User: The target is the SDR family NAD(P)-dependent oxidoreductase from Bacillales, possibly a single domain of it. Residues are numbered sequentially along each chain.
Target sequence: MNTQQKVWFITGCSTGFGRELAEKVIESGYKVVASARKLEAIQDLKELNEENVITVALDVTEKDQVQAAVDKAVKEFGRIDVLVNNAGIGYFGAVEE
Starting heavy and light chains, the first baseline: VH: EVQLVESGGGLVQPGGSLRLSCAASGLTISYHHMSWVRQAPGKGLEWVSVFAYDGNTNNADSVKGRFTISRDNSKNTLYLQMNSLRAEDTAVYYCARQNGSNIFGVWGQGTTVTVSS VL: DIQMTQSPSSLSASVGDRVTITCRASQSIGTKLNWYQQKPGKAPKLLIYAASQLRSGVPSRFSGSGSGTDFTLTISSLQPEDFAIYYCQESSSPGFAVTFGPGTKVDIK

Computed backbone of the complex, before any changes:
């Protein structure tokens, strides 16, 4: 019936703004796809809520990795509602244009 | 599996020193803020010190100038150097991972420090 | 500094009872409050974060509510394994400093 739980996709989640944002979004109860170049740096984001969080290794400058991450997000959560490209200019920037 | 294992506790006289260790496995401590939290016998929990992932540190006022937190990334180990120990420092000392929102999601089982004449 | 209080300091209840524990902060902390369970001889374990969010793996009989200064942990149907001390903890203080509440001991009759 009500399917209003938003799905966030956030790049650059290992440290800094991207990590702080990911933590706040998880704590607010939203679904999150969190990405970083190394999965080990972000795997702890799932500890609070495994159901609402998926983590992906992603270099935003690699087209095939961007496509695979988007496919995984849609497969697991069915949608992407909010995209935060914190990692900088890459294929996400080109796609959004 | 994530584990934090504390060691180095024991019996020490007032004015003495101890160094506590916290060996981590299943996580890389350099990605995280790592903290010490203590509990005196029959009492509640008290935050003691943090080593932020970026190298910044902070200590509770009750231990400033006496305790020094440090980290050895190559050994994946957190330390607490405790100097000028007092009877009121008697406690179980827990190592914990603290996230950026001050949530403590992973705890060790603790090591006991007793400061007594 | 933020002062934390909890009420009651201890209670006894029967298996199946609804148990309510309150936590009060000396100033508004929004929803920046966490709850921990500690069993005798064991480390604390996170139950609830951000006032009302249940940690993965925690039984659904646990719930949290409140915002501002007044917070509640509820156990909807007390089980024998819920014998423990429960601590609230504010997460609003700067510099990674935190304050824990004094604890509420729950005994099973």
């Amino acid at each position: 019936m009500n399917t209003q739980q938003k799905v966030w996709f956030i790049t650059g989640c290992s440290t800094g703004f991207g990590r702080e944002l990911a933590e706040k979004v998880i704590e607010s109860g939203y679904k999150v796809v969190a990405s970083a170049r190394k999965l080990e740096a972000i795997q702890d984001l799932k500890e609070l809520n495994e159901e609402n969080v998926i983590t992906v290794a992603l270099d935003v400058t690699e087209k095939d990795q961007v496509q695979a991450a988007v496919d995984k997000a849609v497969k697991e959560f069915g949608r992407i509602d909010v995209l935060v490209n914190n990692a900088g200019i890459g294929y996400f920037g080109a796609v959004e244009e | 599996e994530v584990q934090l294992v504390e060691s180095g506790g024991g019996l020490v006289q007032p004015g003495g020193s101890l160094r506590l260790s916290c060996a981590a496995s299943g996580l890389t401590i350099s990605y995280h803020h790592m903290s010490w939290v203590r509990q005196a016998p029959g009492k509640g929990l008290e935050w003691v010190s943090v080593f932020a992932y970026d190298g910044n540190t902070n200590n509770a006022d009750s231990v400033k100038g006496r305790f020094t937190i440090s980290r050895d990334n190559s050994k994946n180990t957190l330390y607490l150097q405790m100097n000028s120990l007092r009877a009121e420092d008697t406690a179980v000392y827990y190592c914990a991972r603290q996230n950026g929102s001050n949530i403590f999601g992973v705890w060790g089982q603790g090591t006991t420090v007793t400061v007594s004449s | 500094d933020i002062q934390m209080t909890q009420s009651p300091s201890s209670l006894s209840a029967s298996v199946g009872d609804r148990v309510t524990i309150t936590c009060r902060a000396s100033q508004s902390i929004g929803t920046k409050l966490n709850w921990y369970q500690q069993k005798p001889g064991k480390a604390p374990k996170l139950l609830i974060y951000a006032a009302s969010q249940l940690r993965s793996g925690v039984p659904s009989r646990f719930s949290g509510s409140g915002s501002g200064t007044d917070f509640t942990l509820t156990i909807s149907s007390l089980q024998p394994e819920d014998f423990a001390i429960y601590y609230c903890q504010e997460s609003s203080s700067p510099g990674f400093a935190v304050t824990f509440g004094p604890g509420t001991k729950v005994d099973i009759k």
Structures here are computed, and whether each change helps or hurts binding is likewise a computer prediction that no measurement has confirmed. First mutant: H to F at position 32 of heavy and T to P at position 31 of light. Does predicted binding go down?

Advisor: No, it is predicted to go up, so this mutant becomes the baseline. Heavy 32 is in CDR-H1, where H32 touches the target's D44. F32 keeps that contact and adds A41, probably because its ring is less polar and suits alanine. Light 31, in CDR-L1, has no steady contact before or after, and the two swaps aren't separated.

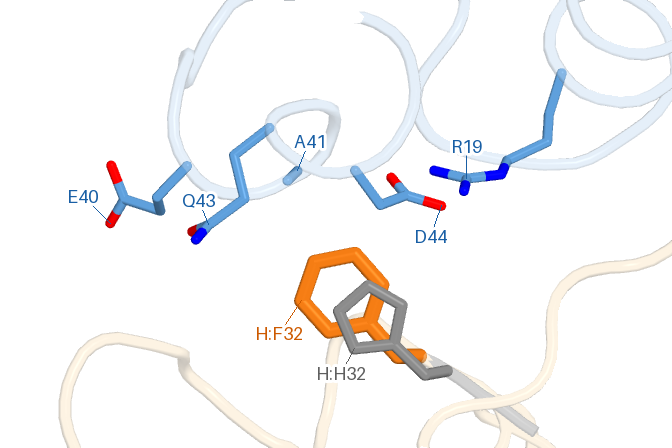
Heavy H to F at position 32, with the old side chain gray, the new one orange and target residues including A41 and D44 blue. Dashes in these pictures mark polar contacts in a single prediction; the text counts only contacts that most of the models share.

User: Next, in heavy, Y to F at position 31 and F to P at position 32. Does this mutant bind more tightly than the baseline?

Advisor: No, far less tightly, by prediction; the baseline stays. In it, Y31 rests against E40 and A41, and F32 against A41 and D44. The mutant's placement is too uncertain to read new contacts. A likely factor is that proline has no aromatic ring to cover A41.

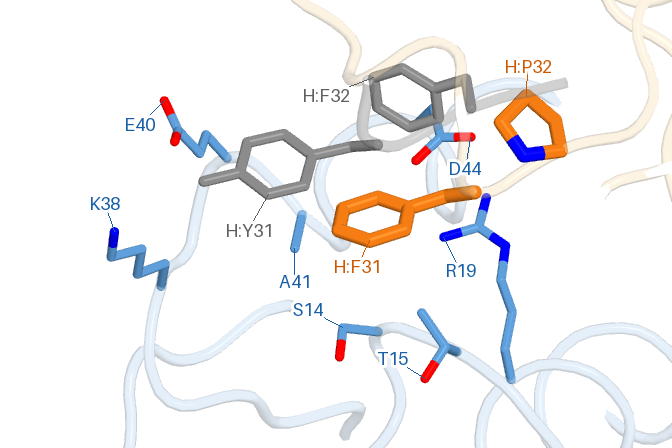
Heavy Y to F at position 31 and F to P at position 32, near target residues E40, A41 and D44.

User: Would swapping heavy Y to D at position 31 and light R to Y at position 55 improve the hit?

Advisor: No, the prediction is a setback, though not among the largest kind, and the baseline holds. D31 still touches A41 but loses E40, perhaps because two negative charges repel. In CDR-L2, Y55 keeps R55's contact with L48 and gains a hydrogen bond to E47. That gain doesn't rescue the pair.

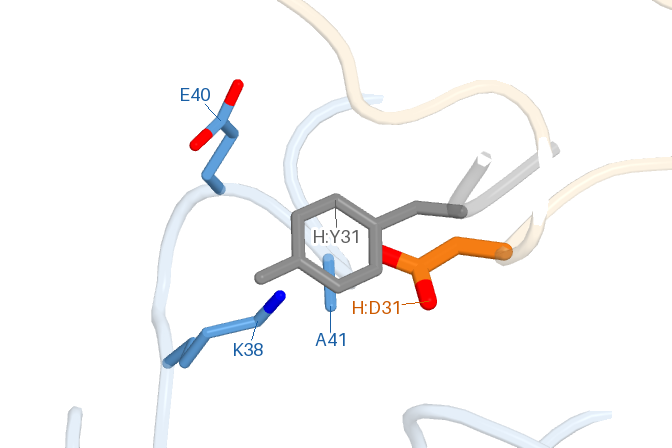
Heavy Y to D at position 31, near target residues K38, E40 and A41.

User: True or false: the mutant with heavy Y to P at position 31, G to K at position 100 and I to T at position 103, plus light A to V at position 50, outperforms the baseline.

Advisor: False; it is predicted to underperform badly, and the baseline is unchanged. There, Y31 covers E40 and A41, the backbone of G100 (CDR-H3) hydrogen-bonds to E23, I103 touches E27 and L48, and light A50 touches E27. No reliable pose shows what replaces these. Losing tyrosine's ring at 31 may contribute, but four swaps share the result.

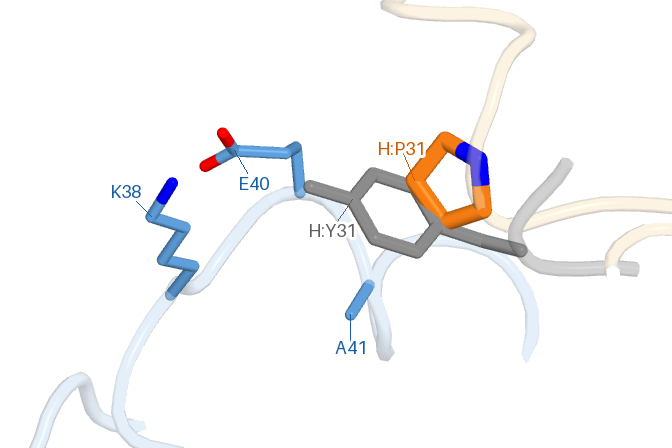
Heavy Y to P at position 31, near target residues K38, E40 and A41.

User: Does this one sacrifice binding strength: heavy S to L at position 101 and F to L at position 104, light L to Q at position 54 and S to Y at position 92?

Advisor: No, predicted strength improves, and this mutant is the new baseline. In CDR-H3, S101 hydrogen-bonds to E27, whereas L101 lies against E23 and E27. Light K32 also gains a salt bridge with E27, a natural pairing of opposite charges that may help. Heavy N99 loses E23 and light Y49 loses E27. Heavy 104 and light 92 have no steady contact either way, and light 54 only grazes L48 and N49.

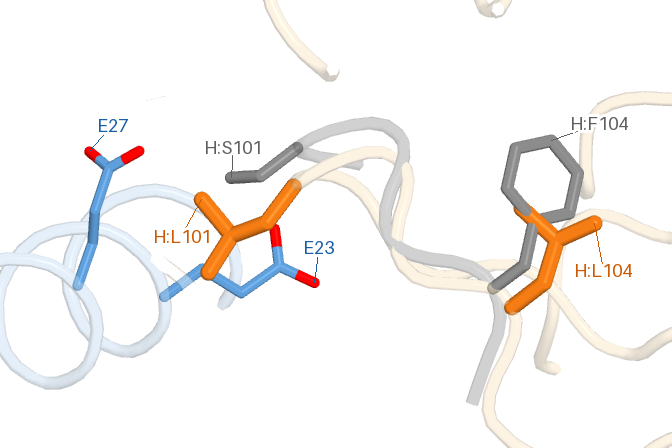
Heavy S to L at position 101 and F to L at position 104, near target residues E23 and E27.

User: Do heavy F to E at position 32, heavy L to V at position 101 and light S to D at position 56 confer improved recognition?

Advisor: No, predicted recognition worsens greatly, so the baseline stays. It has F32 on A41 and D44, L101 on E23 and E27, and S56 in CDR-L2 bonded to L48 backbone to backbone, with its side chain reaching the backbone of E50. The mutant can't be placed reliably. E32 and D56 probably suffer from adding negative charge beside D44 and E50.

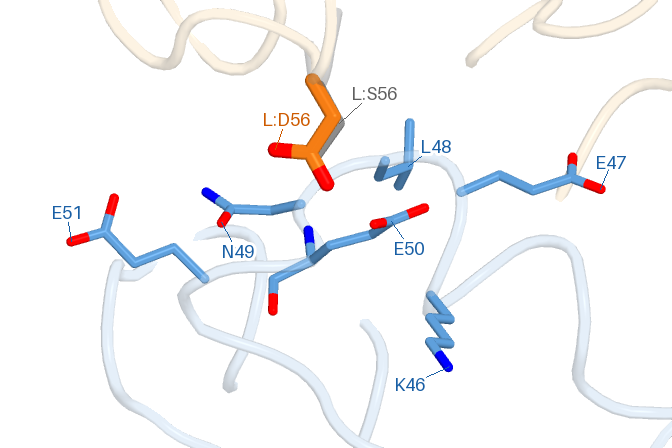
Light S to D at position 56, laid onto the earlier design's pose near target residues L48, N49 and E50.

User: With heavy Y to F at positions 31 and 53, and light R to I at position 55 and S to R at position 56, is predicted binding going down?

Advisor: Yes, a long way down, and the baseline stands. Y53, in CDR-H2, touches T15 and its side chain hydrogen-bonds to the backbone of G16; phenylalanine has no hydroxyl to keep that bond, one plausible cost. Y31's, R55's and S56's contacts with E40, A41, L48 and E50 are also put at risk, but the pose is too unsure to say which fail.

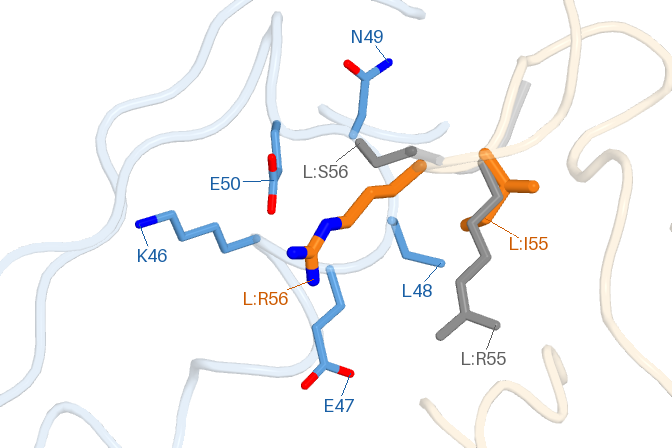
Light S to R at position 56 and R to I at position 55, near target residues E47, L48 and E50.

User: Heavy Y to E at position 53, Q to V at position 98 and L to S at position 101, with light P to N at position 31: does this mutant bind more tightly?

Advisor: No, it is predicted to bind far less tightly; the baseline remains. E53 loses T15 and G16, plausibly for want of tyrosine's ring and hydroxyl. S101 trades leucine's packing for hydrogen bonds to E23 and E27. Light K32's salt bridge with E27 goes too, as does R55's contact with L48. Heavy 98 and light 31 touch nothing steadily before or after.

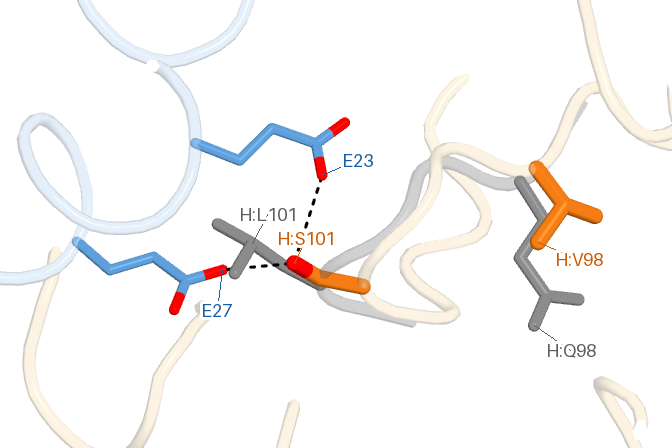
Heavy L to S at position 101 and Q to V at position 98, near target residues E23 and E27.

User: Would heavy F to I at position 32 and G to P at position 100, with light K to Q at position 32 and R to Y at position 55, improve the hit?

Advisor: No, a large setback is predicted, and the baseline is kept. Its F32 covers A41 and D44, G100's backbone bonds to E23, light K32 pairs with E27, and R55 touches L48. The new arrangement is unresolved. Glutamine carries no charge, so it can't keep the salt bridge, which may be part of the loss.

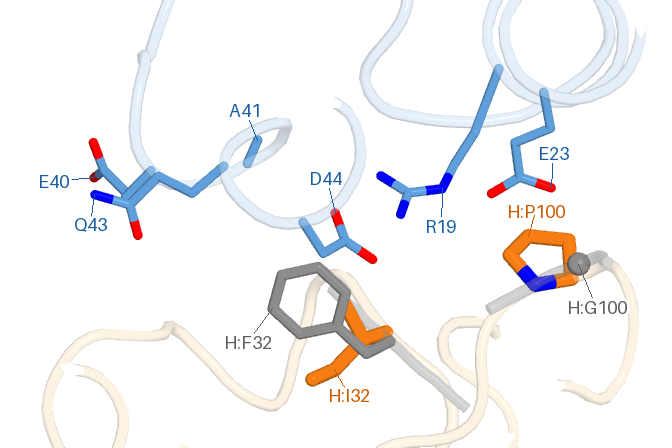
Heavy F to I at position 32 and G to P at position 100, near target residues E23, A41 and D44.

User: True or false: heavy F to L at position 32, with light Y to E at position 49 and Q to L at position 53, outperforms the baseline.

Advisor: False; it is expected to underperform by a wide margin, and the baseline stays. Light Y49, a framework residue, touches I26 and L48 and hydrogen-bonds to the target's N49. Q53's side chain bonds to the backbone of I26 and E27, which leucine's can't do, a likely cost. The mutant's own contacts can't be read with confidence.

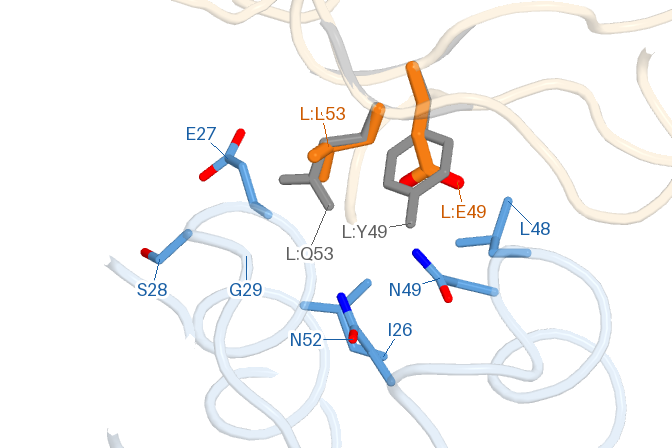
Light Y to E at position 49 and Q to L at position 53, laid onto the earlier design's pose near target residues I26, E27, L48 and N49.

User: Do heavy Y to V at position 31 and light S to N at position 56 sacrifice binding strength?

Advisor: Yes, much of it, by prediction, so the baseline holds. V31 reaches T15 and A41 but drops E40, perhaps because it is smaller and has no ring. N56 keeps the backbone bond with L48 and touches E50, yet loses the side-chain bond to E50's backbone. Heavy Y53's bond to G16 also disappears.

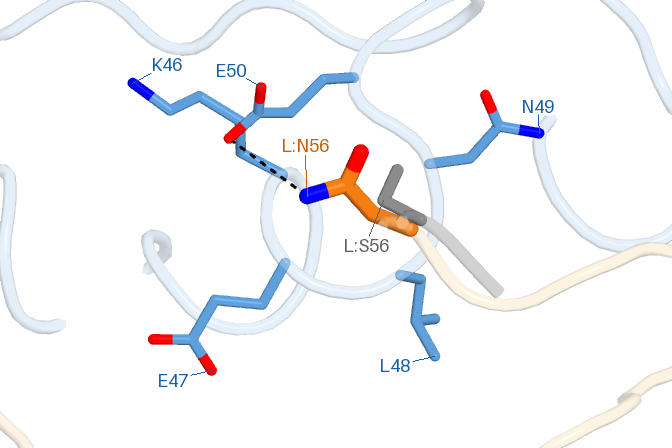
Light S to N at position 56, near target residues L48, N49 and E50.

User: Do heavy A to S at position 52 and I to P at position 103, with light G to D at position 30, confer improved recognition?

Advisor: Yes, predicted recognition improves, and this mutant becomes the baseline. P103 only grazes L48, where I103 sat firmly, and bonds to Q43, G16 and E23 made by heavy G26, Y53 and G100 vanish. In return, heavy N99 hydrogen-bonds to E47 and to the backbone of D44, and its polar side chain may offset those losses. Heavy 52 and light 30 have no steady contact, so the contacts don't show which swap matters.

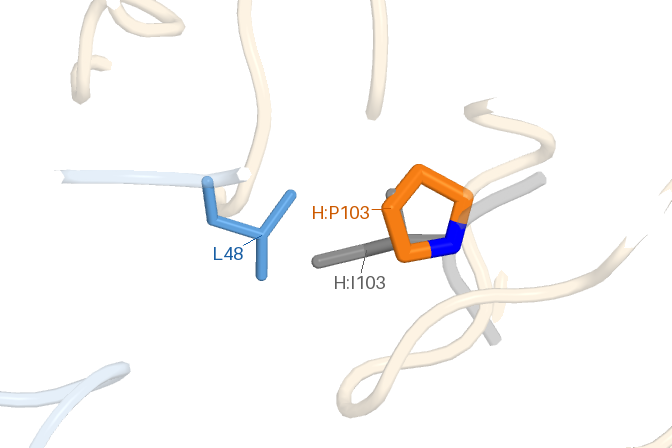
Heavy I to P at position 103, near target residue L48.

User: If heavy takes Y to F at position 31, Y to T at position 53 and R to K at position 97, and light takes S to G at position 56, does predicted binding go down?

Advisor: Yes, steeply, and the baseline stays. F31 keeps E40 and A41, and K97 keeps R97's salt bridge with E47 but not its contact with D44. T53 loses T15. G56 retains only the backbone bond with L48; having no side chain, it can't reach E50 as serine does, a probable weakness.

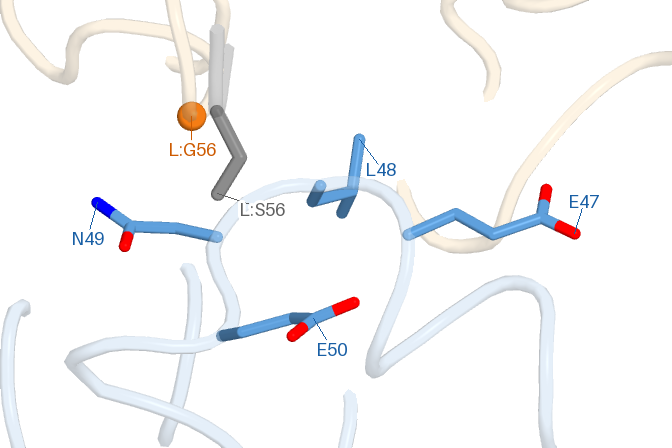
Light S to G at position 56, near target residues L48, N49 and E50.

User: Heavy Y to D at position 53, L to S at position 101 and P to I at position 103, with light P to T at position 31: is this mutant a tighter binder than the baseline?

Advisor: No, far looser, according to the prediction; the baseline is retained. I103 regains L48, but D53 loses T15, T31 loses E27, and N99 lets go of D44. S101 bonds to E23 and E27 but gives up leucine's packing on E23, I26 and E27. Serine's smaller, more polar side chain probably covers I26 less well.

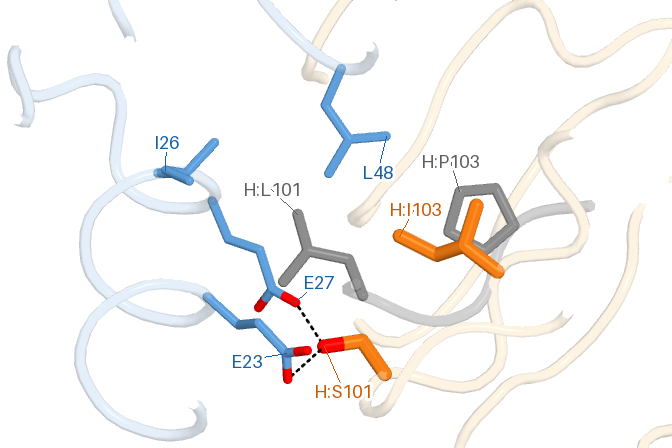
Heavy L to S at position 101 and P to I at position 103, near target residues E23, I26, E27 and L48.

User: Would heavy F to L at position 32 and light S to R at position 56 improve the hit?

Advisor: No, a setback is predicted, plain rather than large, and the baseline stays. L32 still touches D44 but loses A41, perhaps for lack of phenylalanine's broad ring. R56 forms a salt bridge with E50 and keeps the backbone bond with L48, but gives up serine's bond to E50's backbone. The new charge pair evidently doesn't compensate for the two swaps together.

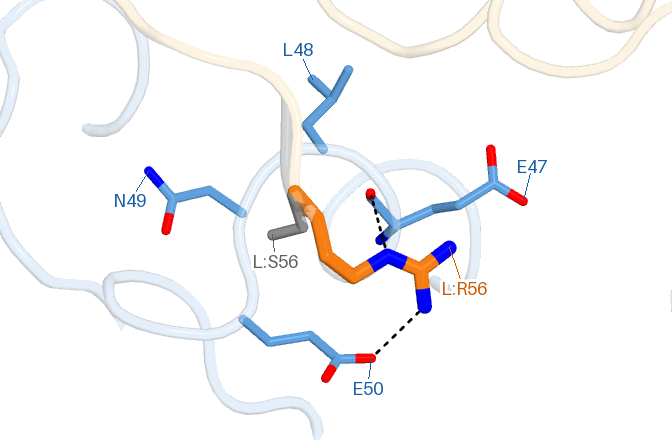
Light S to R at position 56, near target residues E47, L48 and E50.

User: Which design finishes on top, and what does this target want from a binder?

Advisor: The baseline set by heavy A52S, I103P and light G30D finishes on top, with far stronger predicted binding than the start.
Best heavy and light chains: VH: EVQLVESGGGLVQPGGSLRLSCAASGLTISYFHMSWVRQAPGKGLEWVSVFSYDGNTNNADSVKGRFTISRDNSKNTLYLQMNSLRAEDTAVYYCARQNGLNPLGVWGQGTTVTVSS VL: DIQMTQSPSSLSASVGDRVTITCRASQSIDPKLNWYQQKPGKAPKLLIYAASQQRSGVPSRFSGSGSGTDFTLTISSLQPEDFAIYYCQESYSPGFAVTFGPGTKVDIK

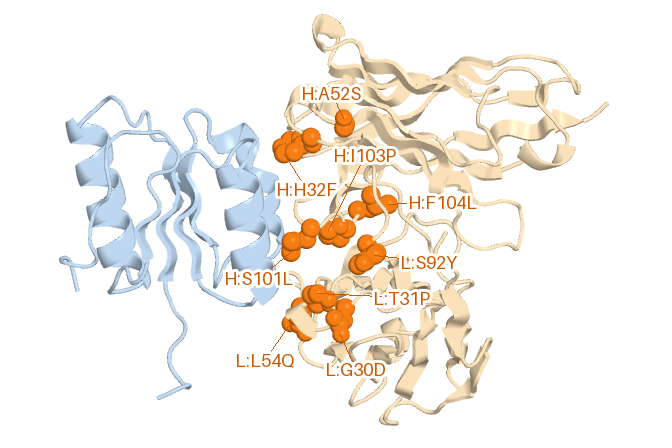
The whole final complex, with the target pale blue, the binder pale orange and the side chains changed from the start as orange spheres.

The predictions favor aromatic side chains at heavy 31, 32 and 53: Y, F and Y, facing E40, A41, D44 and T15. Every replacement tried for these sits in a losing mutant, though always alongside other swaps. They also favor L at heavy 101 against E23, I26 and E27, and positive charge where acids cluster: heavy R97 near D44 and E47, light K32 near E27. In light, Y49, Q53 and a small, polar S56 serve L48, N49, E50 and the backbone of I26 and E27; all four alternatives at 56 lose in company. P at heavy 103 arrives with a gain, but its own share is unknown.

What to avoid is negative charge at contact positions: D or E at heavy 31, 32 or 53, or light 49 or 56, appears only in losing mutants. Light D30, which touches nothing steadily, is no exception to that. Nor does a new hydrogen bond or salt bridge guarantee a gain, as light Y55 and R56 show.